Student: The target is a phosphoribosyltransferase domain-containing protein from the PVC group.

Target sequence: MKIRLKDIWETAVNLLYPPHCLGCESSLHRQVDQYLCGGCRKGITYVQSPRCPRCGAGLGPYSHSPEKGCVYCKTVRLRFDGAFSAVYFQGAVKELIHHFKYRKKEYLAGPLTTLVYKALDIGVPFPENPHWIIPVPLHWRRKVQRGFNQAELLARYIGKYLGVEVLPSNLSRVRDTHSQTSLGTSQREENVRGAFEVRTPARINGKNVLLVDDVLTTGLTASECARVLKGAGARMVYVLTVARSVGPDQEP

Starting nanobody: QVQLQESGGGLVQAGGSLRLSCAASGTISSNDPMGWYRQAPGKEREFVATIYGFGFTDYADSVKGRFTISRDNAKNTVYLQMNSLKPEDTAVYYCAVLVNPNGRIGERKRYWGQGTQVTVSS

The predicted pose of the binder on its target:
Amino acid sequence: MKIRLKDIWETAVNLLYPPHCLGCESSLHRQVDQYLCGGCRKGITYVQSPRCPRCGAGLGPYSHSPEKGCVYCKTVRLRFDGAFSAVYFQGAVKELIHHFKYRKKEYLAGPLTTLVYKALDIGVPFPENPHWIIPVPLHWRRKVQRGFNQAELLARYIGKYLGVEVLPSNLSRVRDTHSQTSLGTSQREENVRGAFEVRTPARINGKNVLLVDDVLTTGLTASECARVLKGAGARMVYVLTVARSVGPDQEP
Amino acid sequence: QVQLQESGGGLVQAGGSLRLSCAASGTISSNDPMGWYRQAPGKEREFVATIYGFGFTDYADSVKGRFTISRDNAKNTVYLQMNSLKPEDTAVYYCAVLVNPNGRIGERKRYWGQGTQVTVSS
Repeated sequence: MKIRLKDIWETAVNLLYPPHCLGCESSLHRQVDQYLCGGCRKGITYVQSPRCPRCGAGLGPYSHSPEKGCVYCKTVRLRFDGAFSAVYFQGAVKELIHHFKYRKKEYLAGPLTTLVYKALDIGVPFPENPHWIIPVPLHWRRKVQRGFNQAELLARYIGKYLGVEVLPSNLSRVRDTHSQTSLGTSQREENVRGAFEVRTPARINGKNVLLVDDVLTTGLTASECARVLKGAGARMVYVLTVARSVGPDQEP
Repeated sequence: QVQLQESGGGLVQAGGSLRLSCAASGTISSNDPMGWYRQAPGKEREFVATIYGFGFTDYADSVKGRFTISRDNAKNTVYLQMNSLKPEDTAVYYCAVLVNPNGRIGERKRYWGQGTQVTVSS
């Protein structure tokens, strides 16, 4: 009998699987559940159409599409050309992302991107196909603290799904900005200004970019990334995230 | 063009097992998700299972723990191992693939097979 690398990896992942639901800590049956109990899985809320064409926020069924922004984004200048988020950042999704980011559970990248794939099956609002996937970069000091860049892992999975090549190192975070949930909007805008740099503009000049991150909240980080990418010649910059905030002022 | 041919359906007693196969022909990538759906008489077609290009799987709650999806990329074939079958699993089972031509997201198309009948007697 030959032992495949996939079988070794799956065995190692199963040994690392939690005995409890990552959403509510109830006990799991490994034959039936992998990461979440049935109740927590049913509580995952997908963002529904119609969506805001700027920030991707779910709108009510009677809302028309606002050209200048929706209640979630009308007070900020978003420099990307559109956004798509699969689910709301709440409940089990919030707990999964917390485990992924802060408990070093890298194996959650696949399950989290599966939420994206299921949302994309309904319809994709991107008017042009991307040439590159670029993860929102993490400062090297933060990458050392966490052990990996969450957006980069997500981008690799999404790139395989979409058949789009990932440029993981071309956009870099050159200033270690604090993620301060107590900061006001203008302070948050100033906090991210100048924090990003394109290393090789020729790779993205004239190209459509799909910018990937785990959560879209105010959009200011993605907006600054998009500003820098467009300054380097990117044609279109669209944002793709696993989750988004449920309200205008929710912080991750 | 993509064509899908299901096989392996039939009649089985409750508690029994069946293995469905779906062979794909045409241009598909190992990254194109393949899966199974089912439709019972008088009901809408419902999701059963999907396997993604990197081997991750997803299942409907009603079949989780009983059904296992797998894929042989060399043969462009997806399988559904159905164990502990119940009468409510009775349906026509359809194979599907979502073709994603090199990042042309707006041109993604889902292709369906003709279906194979699964009948579970009590």

All structures and binding outcomes here are computed predictions, with no affinity measurements behind them.

Numbering each chain sequentially, how well does the nanobody bind after N31R and I105P?

Tutor: Probably far less well, and no reliable pose emerges. Its CDR1 Asn31 touches the target's Lys160, where arginine could be repelled. Its CDR3 Ile105 rests against target Pro130 and Leu162 and hydrogen-bonds to Asn129 through its backbone, which proline could distort. Either replacement may be responsible.

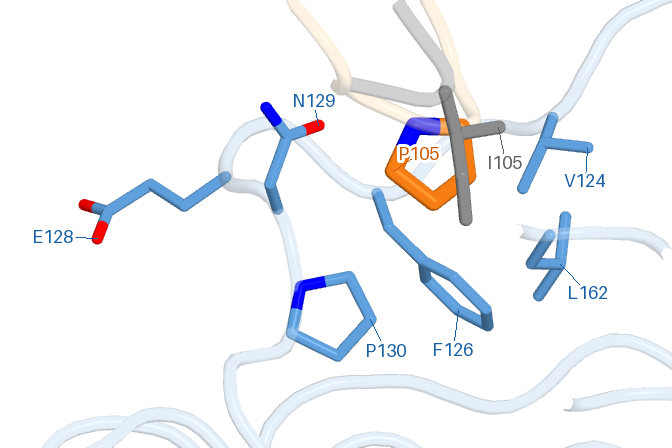
I105P near target Asn129, Pro130 and Leu162, with the old side chain gray, the new one orange and target residues blue. In every panel, a dashed line is a polar contact in that particular model; a bond that most other predictions lack is treated as absent in the text.

Student: Should F54G and F56G go into affinity maturation?

Tutor: No; they are predicted to undermine binding severely. Both CDR2 rings lean on target Tyr157, and Phe56 also covers Gly110 and Pro111. Glycines remove that nonpolar surface and loosen the loop, perhaps explaining why the complex becomes uncertain.

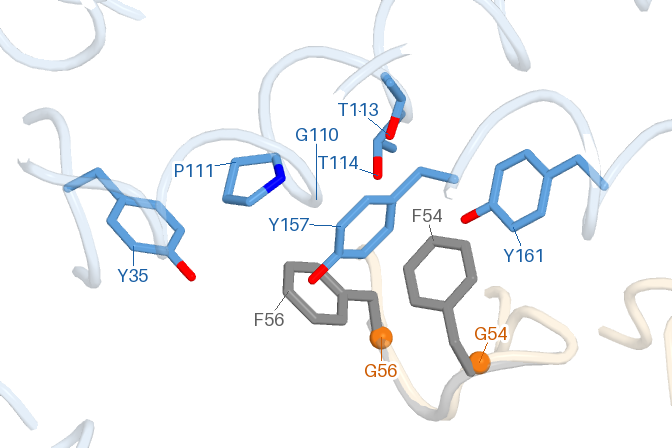
F54G and F56G, laid onto the parent's pose, near target Gly110, Pro111 and Tyr157.

Student: Would the R104D variant outcompete the parent?

Tutor: No, it would plausibly lose by a wide margin. Arg104 in CDR3 lies against target Asn129, and with aspartate the nanobody has no dependable placement. The charge reverses, but that contact doesn't explain so large a loss.

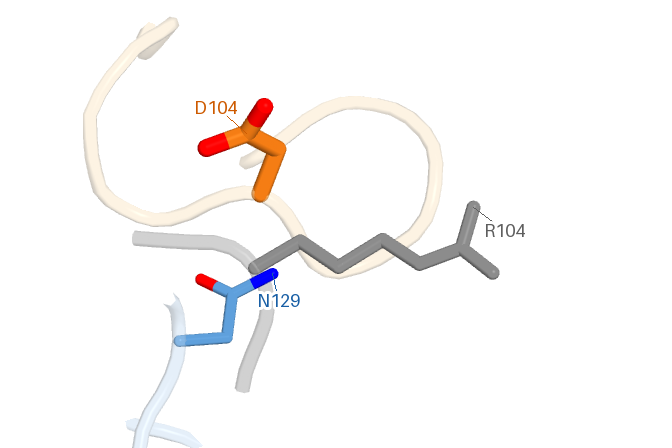
R104D beside target Asn129.

Student: Is binding preserved, improved or reduced following F56L and G106R?

Tutor: Greatly improved, in the prediction, so this becomes the parent. Leu56 keeps target Gly110 and Tyr157 but leaves Pro111. Like the glycine, Arg106 bonds to Asn129 through its backbone, but it also lies along Pro127, Glu128 and Asn129 and hydrogen-bonds to the backbone of Phe126 and Pro127. Elsewhere, framework Asp61 gains a salt bridge with target Arg41. A fuller grip on the target loop could be the reason, though neither replacement is tested alone.

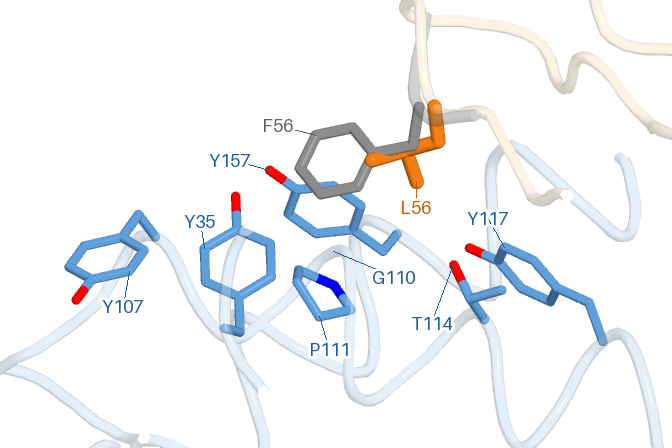
F56L near target Gly110, Pro111 and Tyr157.

Student: Would Y52E be preferred over this parent for engaging the target?

Tutor: No, the parent is expected to bind far better. Tyr52 in CDR2 nestles against target Thr114, Tyr117 and Tyr161. Glutamate yields no trustworthy pose, presumably because a charge sits poorly against those rings.

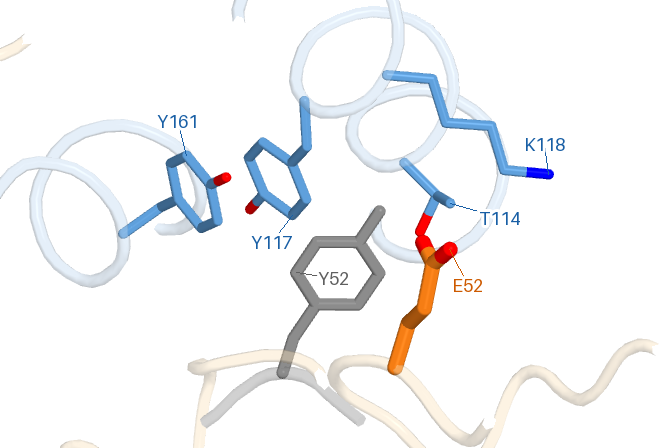
Y52E near target Thr114, Tyr117 and Tyr161.

Student: After F54D and D58Q, how well does it bind?

Tutor: Probably much less well, with its position unresolved. Phe54 rests on target Tyr157 and Lys160, while Asp58, also in CDR2, forms a salt bridge with Lys118. Aspartate gives up the ring and glutamine gives up the charge, so either could be costly.

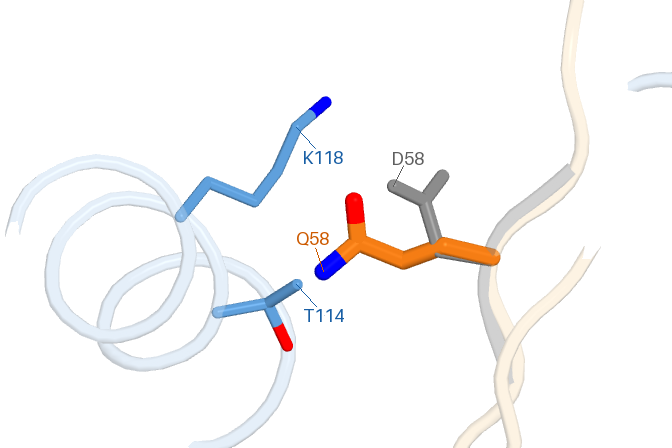
D58Q, laid onto the parent's pose, near target Thr114 and Lys118.

Student: Should I105A and R108M go into maturation?

Tutor: No; together they seem to weaken predicted binding drastically, leaving no convincing complex. Ile105 fills a hydrophobic patch of target Val124, Phe126, Pro130 and Leu162, which alanine may be too small to cover. Arg108 in CDR3 touches and hydrogen-bonds to target Tyr161, and methionine lacks its donor groups.

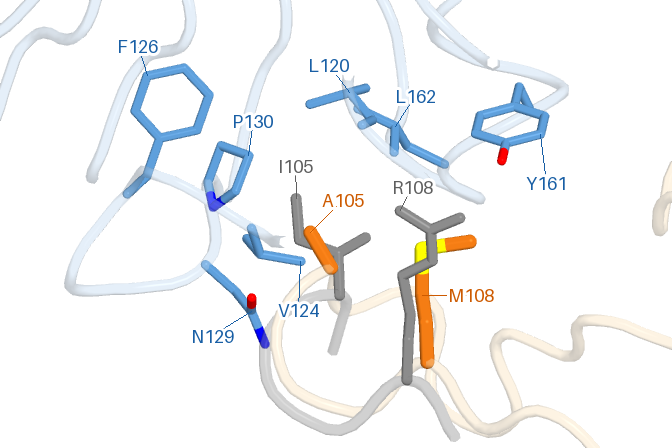
I105A and R108M near target Val124, Phe126, Pro130, Tyr161 and Leu162.

Student: Would a variant with D58Y and E107R outcompete the parent?

Tutor: No, it would plausibly fall far behind, and its pose is unreliable. The replacements remove the acid paired with target Lys118 and the CDR3 glutamate that hydrogen-bonds to Asn129. Their effects can't be separated here.

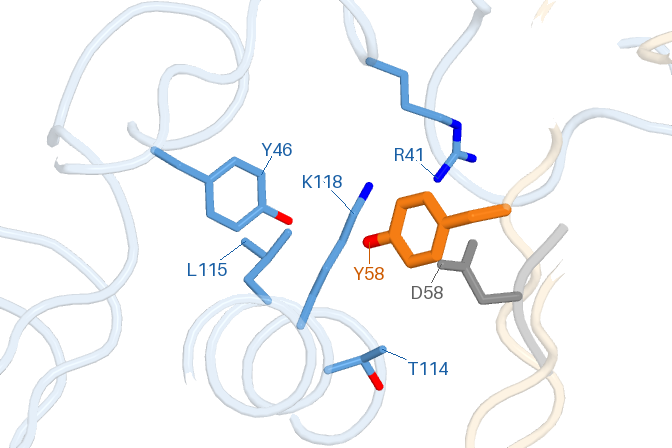
D58Y near target Thr114 and Lys118.

Student: Is binding preserved, improved or reduced following I105V?

Tutor: Improved, as modelled, and Val105 is carried forward. It touches the same target Val124, Phe126, Pro130 and Leu162 and keeps the backbone bond to Asn129, while the binder's Glu107 loses its own bond there. The smaller branched side chain may fit more comfortably, but the contacts don't reveal why.

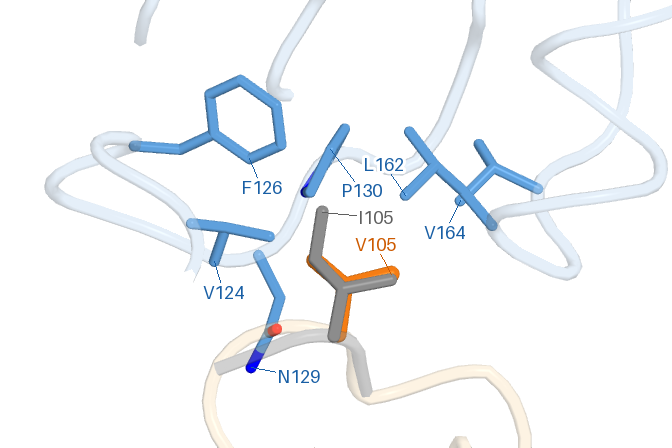
I105V among target Val124, Phe126, Pro130 and Leu162.

Student: Would D58Y alone be preferred over the new parent?

Tutor: No, the parent is predicted to bind much better. Tyrosine touches target Lys118 but cannot form aspartate's salt bridge. The binder's Asp61 and Arg110 also lose their bridges to Arg41 and Asp121, respectively, although Tyr52 gains a hydrogen bond to Asp121. This suggests the acid at 58 helps seat the wider interface.

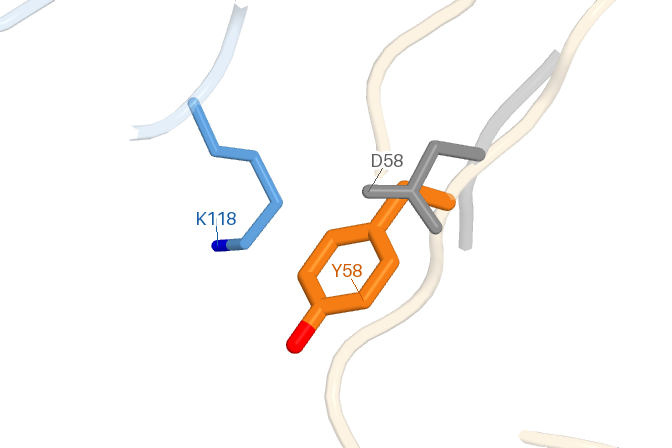
D58Y beside target Lys118.

Student: After R108F, how well does it bind?

Tutor: Probably far less well; no credible pose remains. A phenyl ring might lie against target Tyr161, but it cannot supply arginine's hydrogen bond. As with methionine, nonpolar bulk appears to be a poor substitute.

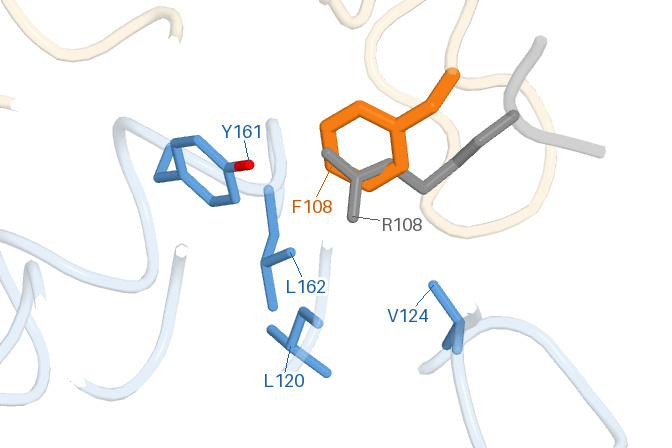
R108F near target Val124, Tyr161 and Leu162.

Student: Should N31D and R104D go into maturation?

Tutor: Yes; they seem to boost predicted binding, and both join the parent. Asp31 adds a salt bridge to the contact asparagine had with target Lys160. Asp104 settles against Asn129, which arginine now only grazes. The binder's Gly103 gains a backbone bond to Asn129, while Asn100 loses one to Tyr161.

Student: How does that fit with R104D alone?

Tutor: That variant had a different parent, so context may matter. The new charge pair is an appealing explanation for the gain, but N31D is never isolated.

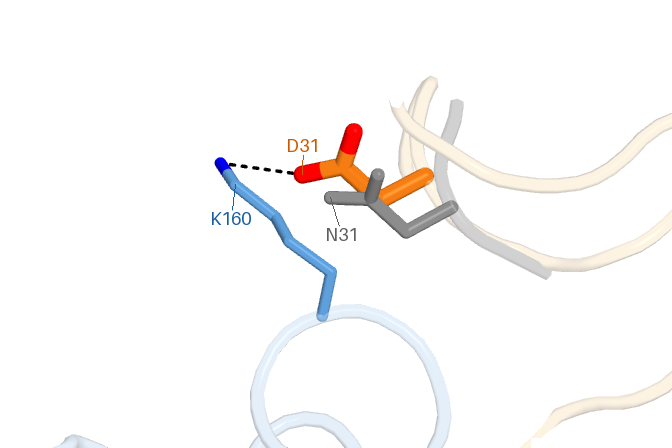
N31D beside target Lys160.

Student: Would Y52I with D104A outcompete this parent?

Tutor: No, it would plausibly lose. Ile52 still reaches target Tyr117 and Tyr161, but Ala104 scarcely meets Asn129, and Gly103 loses its bond there. New contacts from Leu56 to Tyr117 and Tyr157 apparently don't compensate. A flat ring may suit the tyrosines better, though either replacement could contribute.

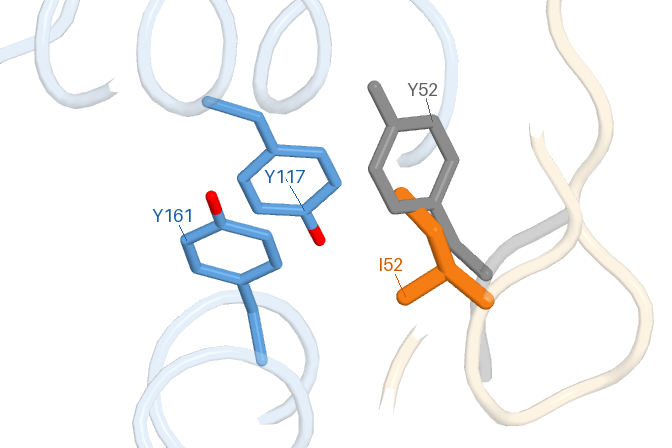
Y52I near target Tyr117 and Tyr161.

Student: Is binding preserved, improved or reduced following D104T and R106V?

Tutor: Roughly preserved in the prediction, and the parent stays. Thr104 only brushes target Asn129. Val106 touches Phe126 and Glu128, whereas arginine touches Val124 and Glu128 and hydrogen-bonds to Pro127's backbone. That bond therefore looks dispensable, at least in this combination.

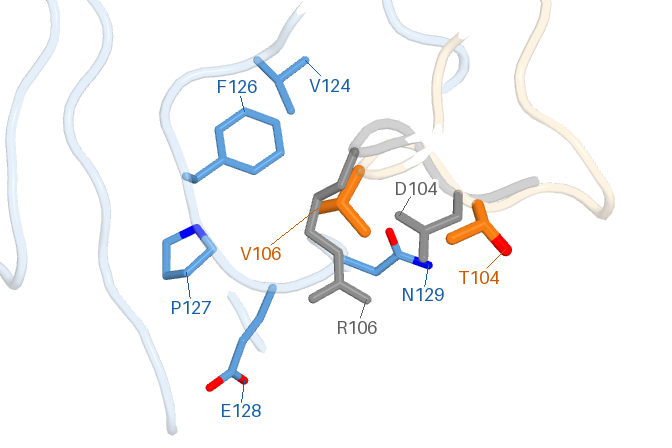
D104T and R106V along target Val124, Phe126, Pro127, Glu128 and Asn129.

Student: Would P33R with F54M be preferred over the parent?

Tutor: No, the parent should bind far better, by these predictions. In CDR1, Arg33 keeps proline's contact with target Tyr161 and gains a salt bridge with Asp121, but the binder's Arg110 loses its bridge to that same acid. Met54 still touches Tyr157 and Lys160. The bridge may simply change hands while proline's rigidity and phenylalanine's ring are lost, but the contacts hardly explain the size of the drop.

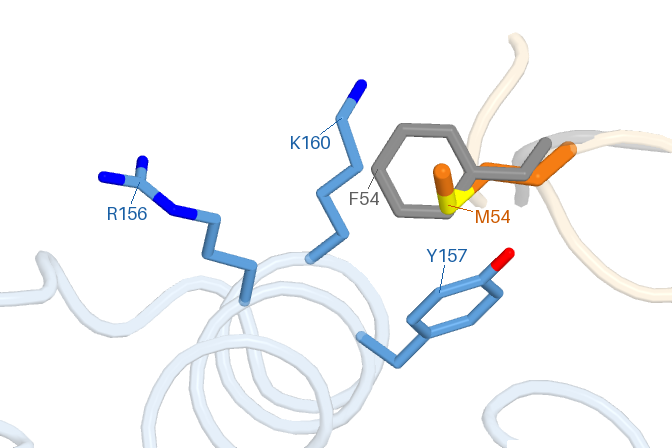
F54M near target Tyr157 and Lys160.

Student: After D104G and R108N, how well does it bind?

Tutor: Probably far less well, with no clear way to dock. Glycine removes the side chain touching target Asn129, and asparagine may be too short to reproduce arginine's bond to Tyr161's backbone. The other replacements at 108 make that position the likelier cause.

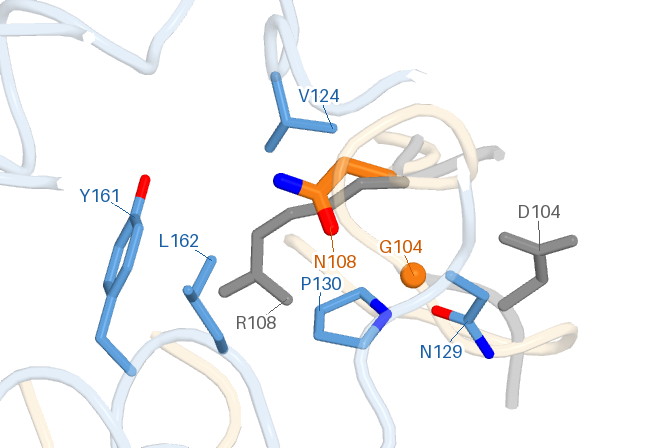
D104G and R108N, laid onto the parent's pose, near target Asn129 and Tyr161.

Student: Should D104N go into maturation?

Tutor: It's optional; predicted binding seems about the same, so Asp104 stays. The similarly shaped asparagine still touches target Asn129, although Gly103 loses its bond there. Negative charge at 104 appears unnecessary in this parent.

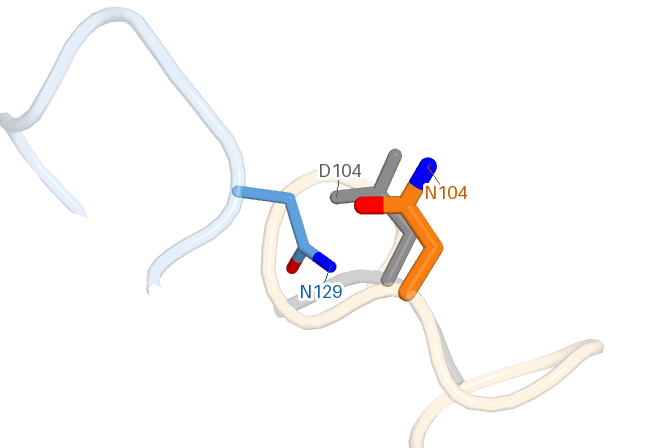
D104N beside target Asn129.

Student: Which design comes out best overall?

Tutor: The one carrying N31D, F56L, R104D, I105V and G106R. It has a confidently modelled interface and is predicted to bind far better than the starting nanobody.

Final sequence: QVQLQESGGGLVQAGGSLRLSCAASGTISSDDPMGWYRQAPGKEREFVATIYGFGLTDYADSVKGRFTISRDNAKNTVYLQMNSLKPEDTAVYYCAVLVNPNGDVRERKRYWGQGTQVTVSS

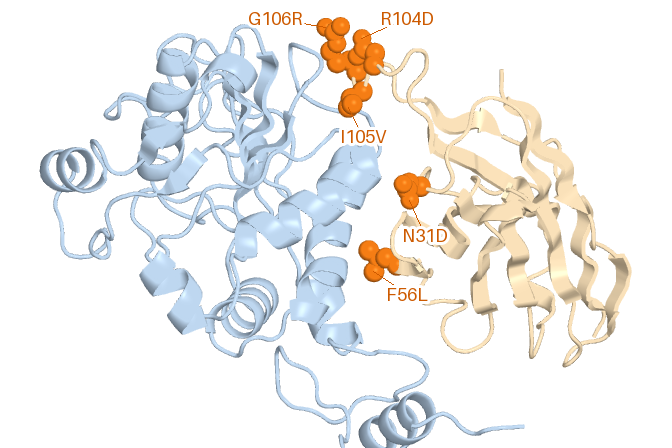
The whole final complex, with the target pale blue, the binder pale orange and side chains that differ from the start as orange spheres.

Student: What does this target want from a binder?

Tutor: The predictions favor nonpolar contacts flanked by matched charges. In CDR2, that means Tyr52 against target Tyr117 and Tyr161, Phe54 against Tyr157, and an acid at 58 facing Lys118. Leucine serves at 56, although the support for it, and for the ring at 54, comes from paired replacements.

In CDR3, they favor a compact branched side chain at 105 for the patch of Val124, Phe126, Pro130 and Leu162, and arginine at 108 bonding to Tyr161. Arginine or valine can lie along the target loop at 106, and aspartate or asparagine serves at 104, depending on context. Around these, the binder's Asp31, Asp61 and Arg110 pair with target Lys160, Arg41 and Asp121, respectively.

They argue against an acid at 52, losing the acid at 58, replacing Arg108, or stripping 54 and 56 to glycine. Proline or alanine at 105 and arginine at 31 or 33 are also suspect, though each appears only alongside another replacement.